# Shaping a minibinder for FlgF

The target is FlgF, a flagellar basal-body rod protein from Gemmatimonadaceae.

Target sequence: MPGPVQNNGLSSAASALQMLERKQQVLANNLANASTRGFKAETTFARMMGNQLAKADTAIDLTPGTLTETHNSLDLALEGDGFFVVDTPAGERFVRNGNFRLDANRHLTDEQGNPVLGENGAISLPQGTIEVDATGLITVNGKPQQRLRVERVASGTDLEHEGGTRFIPDASRQVIPPTERTVKQGFLEESNVNPMSAMTEMLTVLHRYGAAQQTLSTIDAVRGIAVTDLAKPV

Starting binder, 77 residues: SDQEEFKGLSPEEFEKEMKELEKKTKEFMEEVKGYSKEQMEETLKALRKAAKERAGNIVVAGFIKILIAFVEAEKKK

Predicted structure:
């Protein structure tokens, strides 16, 4: 008596659909952040959980994004590996986005107001011309203030993260020596999302599930609306 | 039906369909990069409407949400 339950074809199909939905969500989140500075794309993969339910899991793609000059003296980027460190209410976080600013108390902060950490803790800067050298040493009017803390981990692809923009340090964290890092002032790191690669990955899914014709029809309809308004001028 | 061809596609026809999908998607993405913000907003309205109409097909609705994310990112530029 096997039972009628054999079951598990249904459980496997439900797992496959959950993994597909997770993959679509990850791809949409990546594309939504294609212009988010310092964003690192996620990729999905299947992980066996022992109860046979294959669970979609993610890894972070830490490939460096392109650095773009912004002409803002508080915009900083890292050339190479590593992270800046910010102090949030939930603990320290690693970031690649160096879009920093000074708050009302002249503390260097990220966009959410979290203090940026240096070798001596939170960084306060007096008024004046701010220069940051390749080691991350901040000087104001030629006077040294504090050096930014830049850290690495043994395996960054396994870090827990908050939306692909802030990463939770693990026990393997190490300070990168000043001579082994390169900080660039006046630059920001772009997202490492490649929109066409992300879209191609999704198109393969659509094709495999036989959804290509509905997708083509949707694209044509949406293009027709925008083109009709513009293509009929004169 | 005539399309019960569910297995009516040869390997060559199957690949042609994939190429057409890629081509149309790429053309759309490039066109959006040249849109004004008003055109992008009209495109977003159409995509959101399409997502609601296709909500019963998770795969298609998910792809439409991905297109929305792309157009929103372009609009922020």
């Amino acid at each position: 008596m096997p039972g009628p339950v054999q079951n598990n074809g249904l459980s496997s199909a439900a797992s496959a659909l959950q993994m597909l939905e997770r993959k679509q969500q990850v791809l949409a989140n990546n594309l939504a952040n294609a212009s988010t500075r310092g964003f690192k794309a996620e990729t999905t993969f299947a992980r066996m959980m022992g109860n046979q339910l294959a669970k979609a899991d993610t890894a972070i793609d830490l490939t460096p994004g392109t650095l773009t000059e912004t002409h803002n003296s508080l915009d900083l980027a890292l050339e190479g590996d590593g992270f800046f460190v910010v102090d949030t209410p939930a603990g320290e976080r690693f970031v690649r986005n160096g879009n920093f600013r000074l708050d009302a108390n002249r503390h260097l902060t990220d966009e959410q107001g979290n203090p940026v950490l240096g070798e001596n803790g939170a960084i306060s800067l007096p008024q004046g011309t701010i220069e940051v050298d390749a080691t991350g040493l901040i000087t104001v009017n030629g006077k040294p203030q504090q050096r930014l803390r830049v850290e690495r981990v043994a395996s960054g692809t396994d870090l827990e993260h908050e939306g692909g923009t802030r990463f939770i340090p693990d026990a393997s964290r190490q300070v990168i020596p000043p001579t082994e890092r390169t900080v660039k002032q006046g630059f920001l790191e772009e997202s490492n999302v490649n929109p066409m690669s992300a879209m191609t990955e999704m198109l393969t899914v659509l094709h495999r599930y036989g959804a290509a014709q509905q997708t083509l029809s949707t694209i044509d309809a949406v293009r027709g609306i925008a083109v009709t308004d513009l293509a009929k001028p004169v | 039906s005539d399309q019960e061809e569910f297995k009516g596609l040869s390997p060559e026809e199957f690949e042609k369909e994939m190429k057409e999908l890629e081509k149309k998607t790429k053309e759309f993405m490039e066109e959006v990069k040249g849109y004004s913000k008003e055109q992008m907003e009209e495109t977003l309205k159409a995509l959101r409407k399409a997502a609601k109409e296709r909500a019963g097909n998770i795969v298609v609705a998910g792809f439409i949400k991905i297109l929305i994310a792309f157009v929103e990112a372009e609009k922020k530029k």

The site is mostly helical and joins two stretches of the target, roughly residues 17–35 and 195–230. Much of it is hydrophobic, including L27, L31, M199, M202, L203 and L206, with polar and charged groups at E21, Q24, Q214, D220 and R223. The binder meets it mainly through helices 2 and 4.

Every structure and binding outcome here comes from computation, with no laboratory measurement behind it. Each candidate is made from and compared with the parent, the best design so far. Mutations are always in the binder, and target residues are marked as such.

## 1. Q39M and V60L

Q39 in helix 3 has no lasting contact with the target, while V60 in helix 4 rests on target Q214. What do Q39M and V60L do together?

Prediction: Computed binding is about the same, and the starting design remains the parent. M39 reaches target L230, and L60 touches target T215 as well as Q214. Binder E42 also comes near target D229, and repulsion between these acids may offset the added packing.

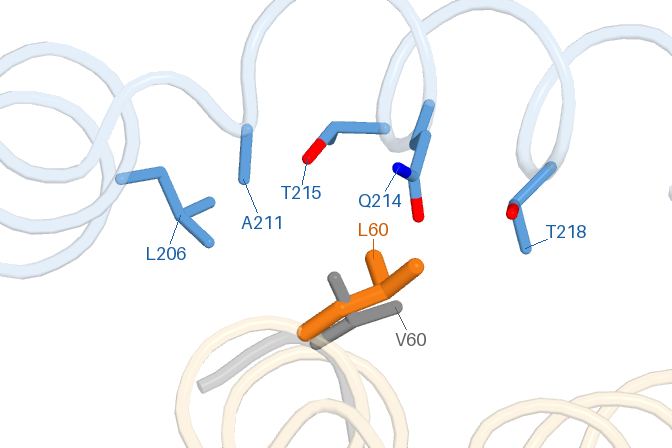
V60L near target Q214 and T215, with the old side chain in gray, the new one in orange and target residues in blue. These views use one predicted model apiece and draw its polar contacts as dashes; the discussion ignores those that don't recur across predictions.

## 2. F28L and E31D

In helix 2, F28 lies against target V222 and R223, and E31 forms a salt bridge with that arginine. How does a candidate with F28L and E31D fare?

Prediction: It is expected to be a weaker binder and is set aside. It cannot be placed reliably on the target, so its contacts are unknown. Both side chains shrink, and either might fall short of its partners.

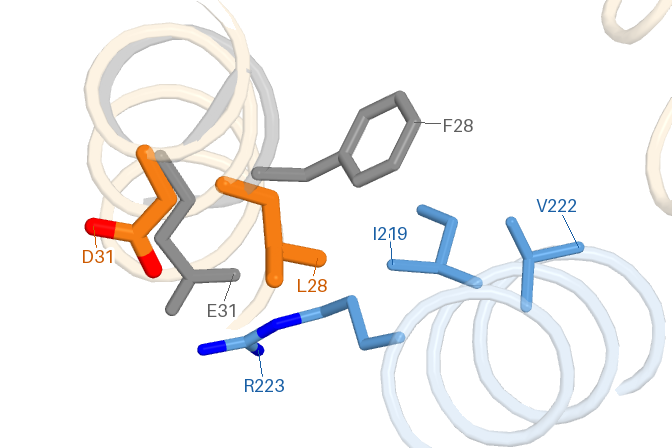
F28L and E31D laid onto the parent's pose, beside target I219, V222 and R223.

## 3. F14Q and R54Q

F14 in helix 2 leans on target H207 and makes a backbone hydrogen bond with it. R54 in helix 3 hydrogen-bonds to target Q214. What follows from F14Q and R54Q?

Prediction: Computed binding goes up, and this candidate becomes the parent. Q14 only grazes target H207, while Q54 keeps the hydrogen bond and also fits against target Q214. Binder A73 gains contact with target A32. The shorter, neutral Q54 may suit its polar partner better, but neither mutation is tested alone.

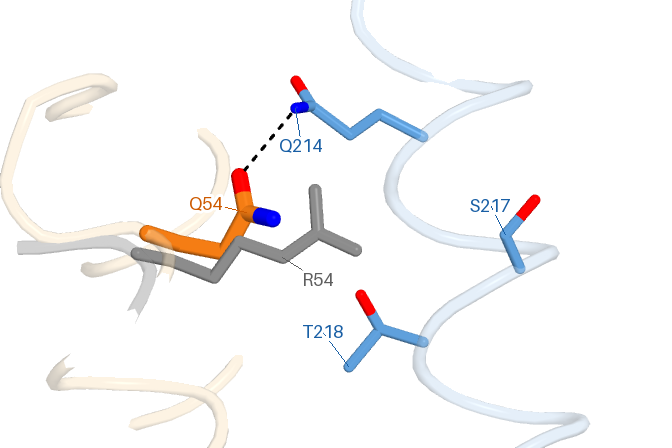
R54Q with target Q214, S217 and T218.

## 4. K24E

K24 in helix 2 touches target L216 and forms a salt bridge with target D220, but also sits near the positive target R223. What does the charge reversal K24E do?

Prediction: The complex is predicted to be about as stable as before, so K24 stays. E24 still touches target L216, but now pairs with target R223 and lies near the negative D220. One attraction and one repulsion seem to be traded for another such pair. New contacts from binder F28 to target I219 and binder A69 to target L31 bring no clear benefit.

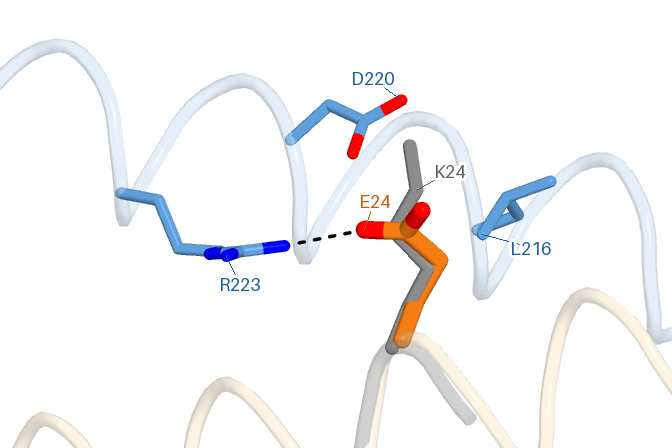
K24E among target L216, D220 and R223.

## 5. F28Q and V59K

F28 covers target V222 and R223. V59 in helix 4 nestles against target L206, Y209 and A211, with a backbone hydrogen bond to target Q24. What happens with F28Q and V59K?

Prediction: Computed binding goes down sharply, and the parent is kept. No dependable bound arrangement emerges. Losing the aromatic ring, putting a charge among hydrophobic neighbours, or both could be responsible.

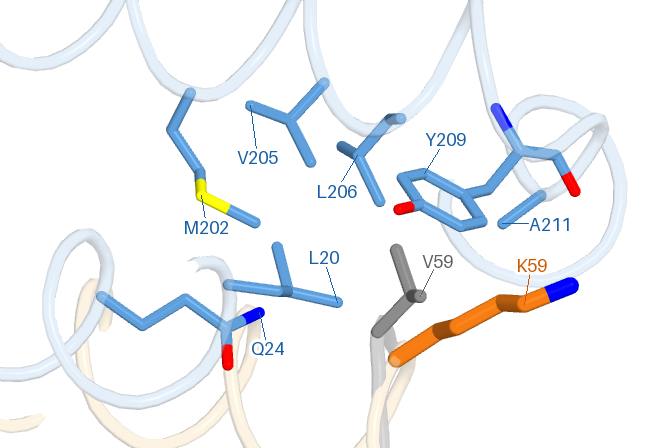
V59K laid onto the parent's pose, near target Q24, L206, Y209 and A211.

## 6. V59P and I66F

V59 sits by target Q24, L206, Y209 and A211. Further along helix 4, I66 touches target Q24, L27, A28, L31, M199 and M202. How do V59P and I66F affect the complex?

Prediction: The pair is predicted to stabilize it, and both are carried forward. P59 keeps the backbone hydrogen bond to target Q24 and rests on target L20 and Y209. F66 spans target L27, L31, A198, M199 and M202, although binder F63 and L67 lose contact with target M199. Proline often suits a helix's first turn, and phenylalanine may better fill the space between the two target stretches. Either could account for the gain.

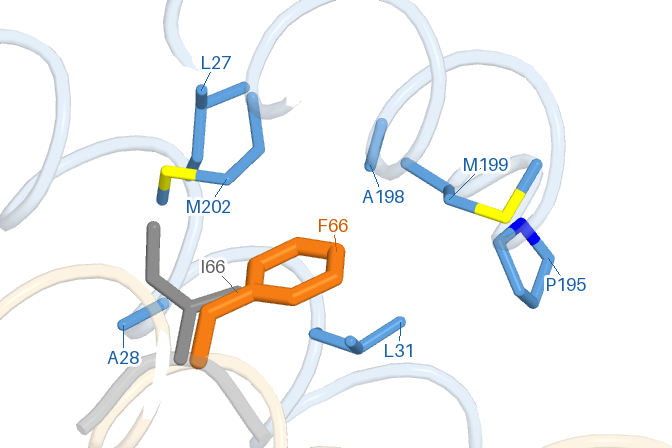
I66F with target L27, L31, A198, M199 and M202.

## 7. F6M and E38Q

F6 in helix 1 lies on target G210, and E38 in helix 3 just brushes target L230. What is the effect of F6M and E38Q?

Prediction: Predicted binding is essentially unchanged, and neither mutation is kept. Neither new residue holds a consistent target contact, suggesting that the old contacts contribute little.

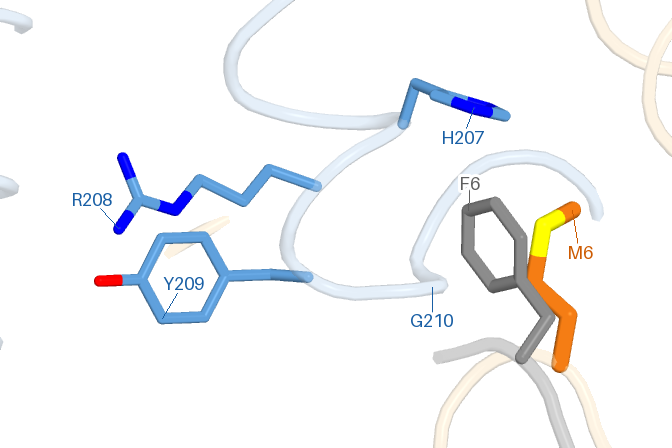
F6M beside target H207, R208, Y209 and G210.

## 8. N57R and K76R

N57, in the loop before helix 4, lightly touches target Q214. K76, at that helix's far end, skims target A32. Where do N57R and K76R lead?

Prediction: Predicted binding is reduced, so the parent stands. R57 lies against target Q214, and R76 hydrogen-bonds to the backbone of target A32. These added contacts do not explain the decline.

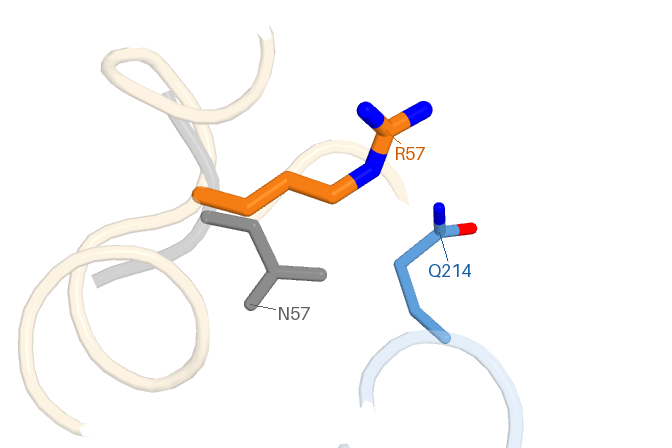
N57R next to target Q214.

## 9. I58K and P59D

I58 in helix 4 contacts target L20 and E21. P59 meets target L20 and Y209 and makes the backbone hydrogen bond to target Q24. How do I58K and P59D fare?

Prediction: This candidate is expected to be a much weaker binder and is dropped. K58 forms a salt bridge with target E21, but D59 makes only faint contact with target Q24, L206 and A211. Nearby packing also shifts, with target I219 passing from binder F63 to F28. The salt bridge probably cannot repay the lost hydrophobic contact and hydrogen bond.

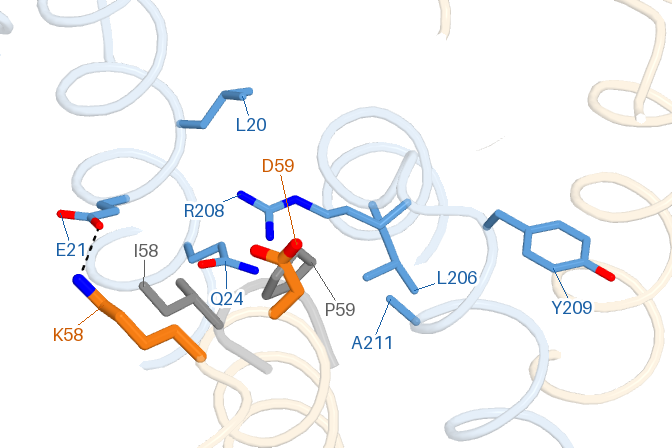
I58K and P59D with target L20, E21, Q24 and Y209.

## 10. E38M

E38 has only a glancing contact with target L230. What does E38M do?

Prediction: Computed binding holds about level, and E38 remains. M38 finds no steady partner. As with glutamine in candidate 7, the position seems too peripheral to matter much.

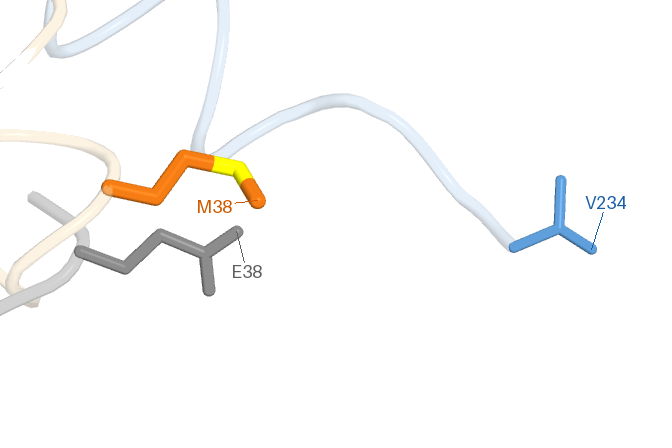
E38M shown with target V234.

## 11. A46E

A46 in helix 3 touches target V222. How does the complex respond to A46E?

Prediction: Little changes in predicted binding, and the parent is retained. E46 lies against target I225 instead. There may be room for the longer side chain to keep its charge in water.

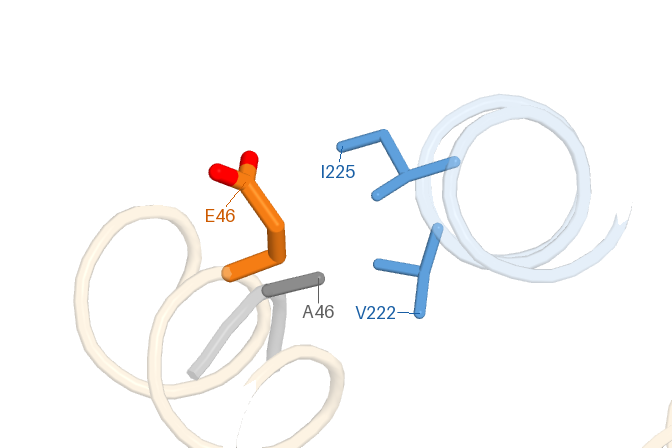
A46E near target V222 and I225.

## 12. L21Y and F63M

L21 in helix 2 fits among target L203, L206, A212, T215 and L216. F63 in helix 4 meets target M202, L203, L206, T215 and I219. What comes of L21Y and F63M?

Prediction: They are predicted to destabilize the complex greatly, and neither is kept. Y21 hardly reaches target L203, and M63 retains only target M202 and L206. Binder E17, E20 and K24 lose packing too. Tyrosine may be too bulky and displace helix 2, while methionine may cover less surface than the ring it replaces. Their shares cannot be separated.

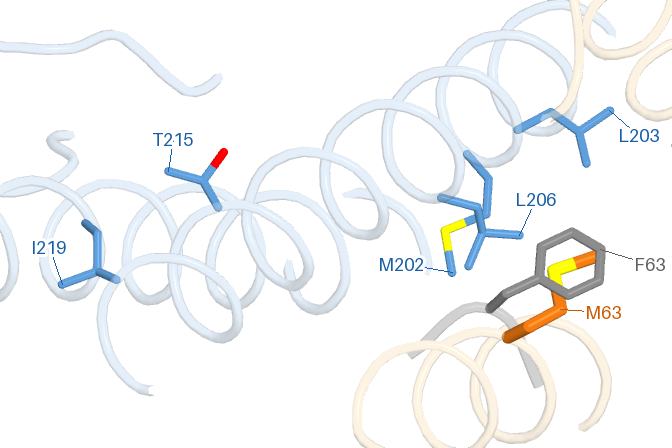
F63M among target M202, L203, L206, T215 and I219.

## 13. F6Q

F6 rests on target G210. What happens with F6Q?

Prediction: The candidate is expected to bind about as well as the parent, which stays. Q6 makes only slight contact with target G210. Together with candidate 7, this suggests that the ring is dispensable.

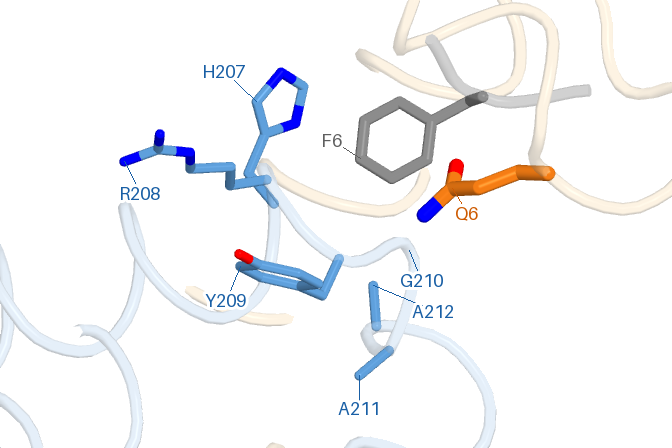
F6Q beside target residues H207 through A212.

## 14. M40K and F70Y

M40 in helix 3 has no regular target partner, and F70 in helix 4 leans on target L31. What do M40K and F70Y change?

Prediction: Computed binding scarcely moves, and the mutations are left behind. K40 also lacks a partner, and Y70 keeps the contact with target L31, probably because tyrosine preserves the aromatic ring.

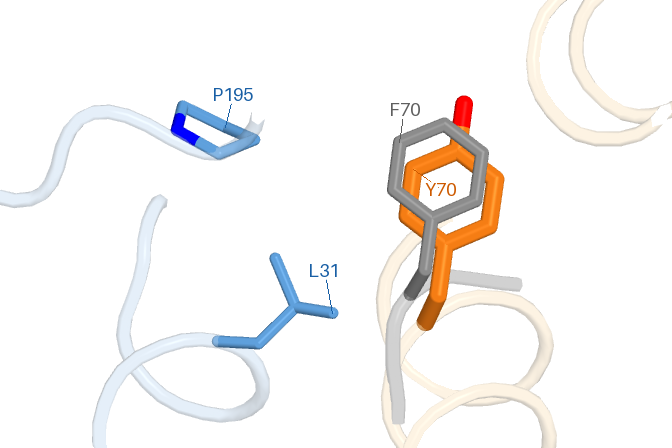
F70Y with target L31 and P195.

## 15. E17I

E17 in helix 2 lies against target A212. What is the effect of E17I?

Prediction: Predicted binding is improved, making this candidate the parent. I17 touches target Q213 as well as A212, although binder F63 loses contact with target L203. This lone mutation earns the credit, plausibly because a branched hydrophobic side chain suits the alanine surface better than a charged one.

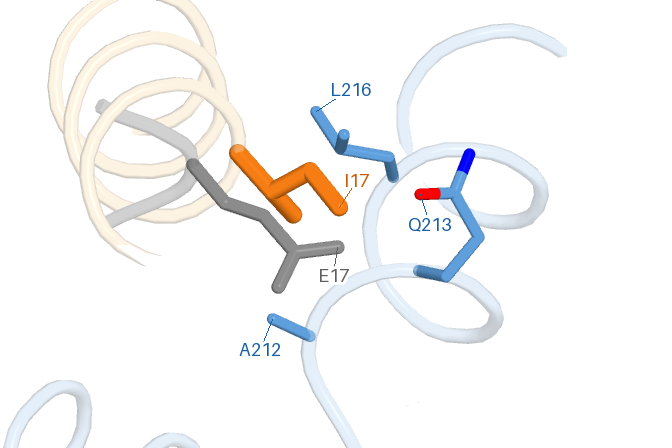
E17I near target A212, Q213 and L216.

## 16. P59L and F66I

P59 contacts target L20, Y209 and A211, with its backbone hydrogen bond to target Q24. F66 spans target L27, L31, A198, M199 and M202. How do P59L and F66I fare?

Prediction: Computed binding goes down steeply, so the parent is kept. L59 preserves the hydrogen bond and the contact with target Y209, but loses target L20 and A211. I66 touches target A28 in place of A198. Elsewhere, binder F63 gains contacts while F6 and K26 lose some. The result fits candidate 6 in suggesting that shape matters beyond hydrophobicity, though again both positions change together.

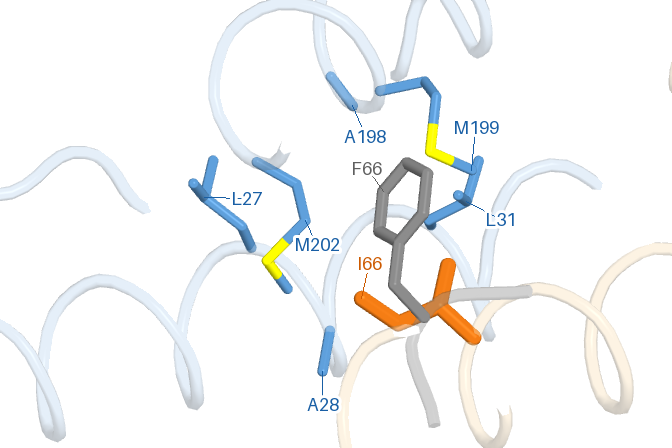
F66I with target L27, A28, L31, A198, M199 and M202.

## The resulting design

Candidate 15 is the best overall and is expected to be a much stronger binder than the starting design. It carries F14Q, E17I, R54Q, V59P and I66F, and its interface is modelled with confidence.

Final sequence: SDQEEFKGLSPEEQEKIMKELEKKTKEFMEEVKGYSKEQMEETLKALRKAAKEQAGNIPVAGFIKFLIAFVEAEKKK

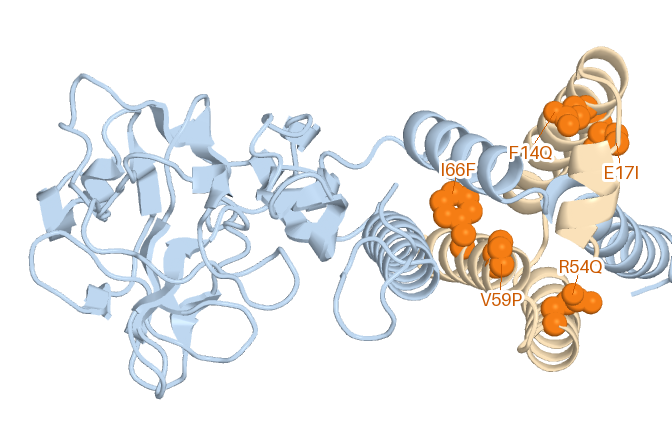
The whole final complex, with the target in pale blue, the binder in pale orange and side chains that differ from the start as orange spheres.

## What this target wants from a binder

The predictions favor a closely fitted hydrophobic face on binder helices 2 and 4. Leucine at 21 and phenylalanine at 63 cover the patch around target L203, L206 and T215, with isoleucine at 17 beside target A212. Proline at 59 and phenylalanine at 66 are favored as a pair, each bridging the two target stretches.

Around this core, the favored design keeps F28 and E31 against target R223. It also has glutamines at 14 and 54, introduced together, with Q54 meeting target Q214. Binder positions 6, 24, 38, 39, 40, 46, 60 and 70 tolerate the substitutions tried, without a clear predicted gain.

The predictions argue against charges at binder positions 58 and 59, against replacing the rings at 28, 63 or 66, and against tyrosine at 21 or arginines at 57 and 76. Each warning rests on paired mutations, so the individual costs are uncertain. An added salt bridge or hydrogen bond does not ensure better predicted binding, especially when it comes at the expense of hydrophobic fit.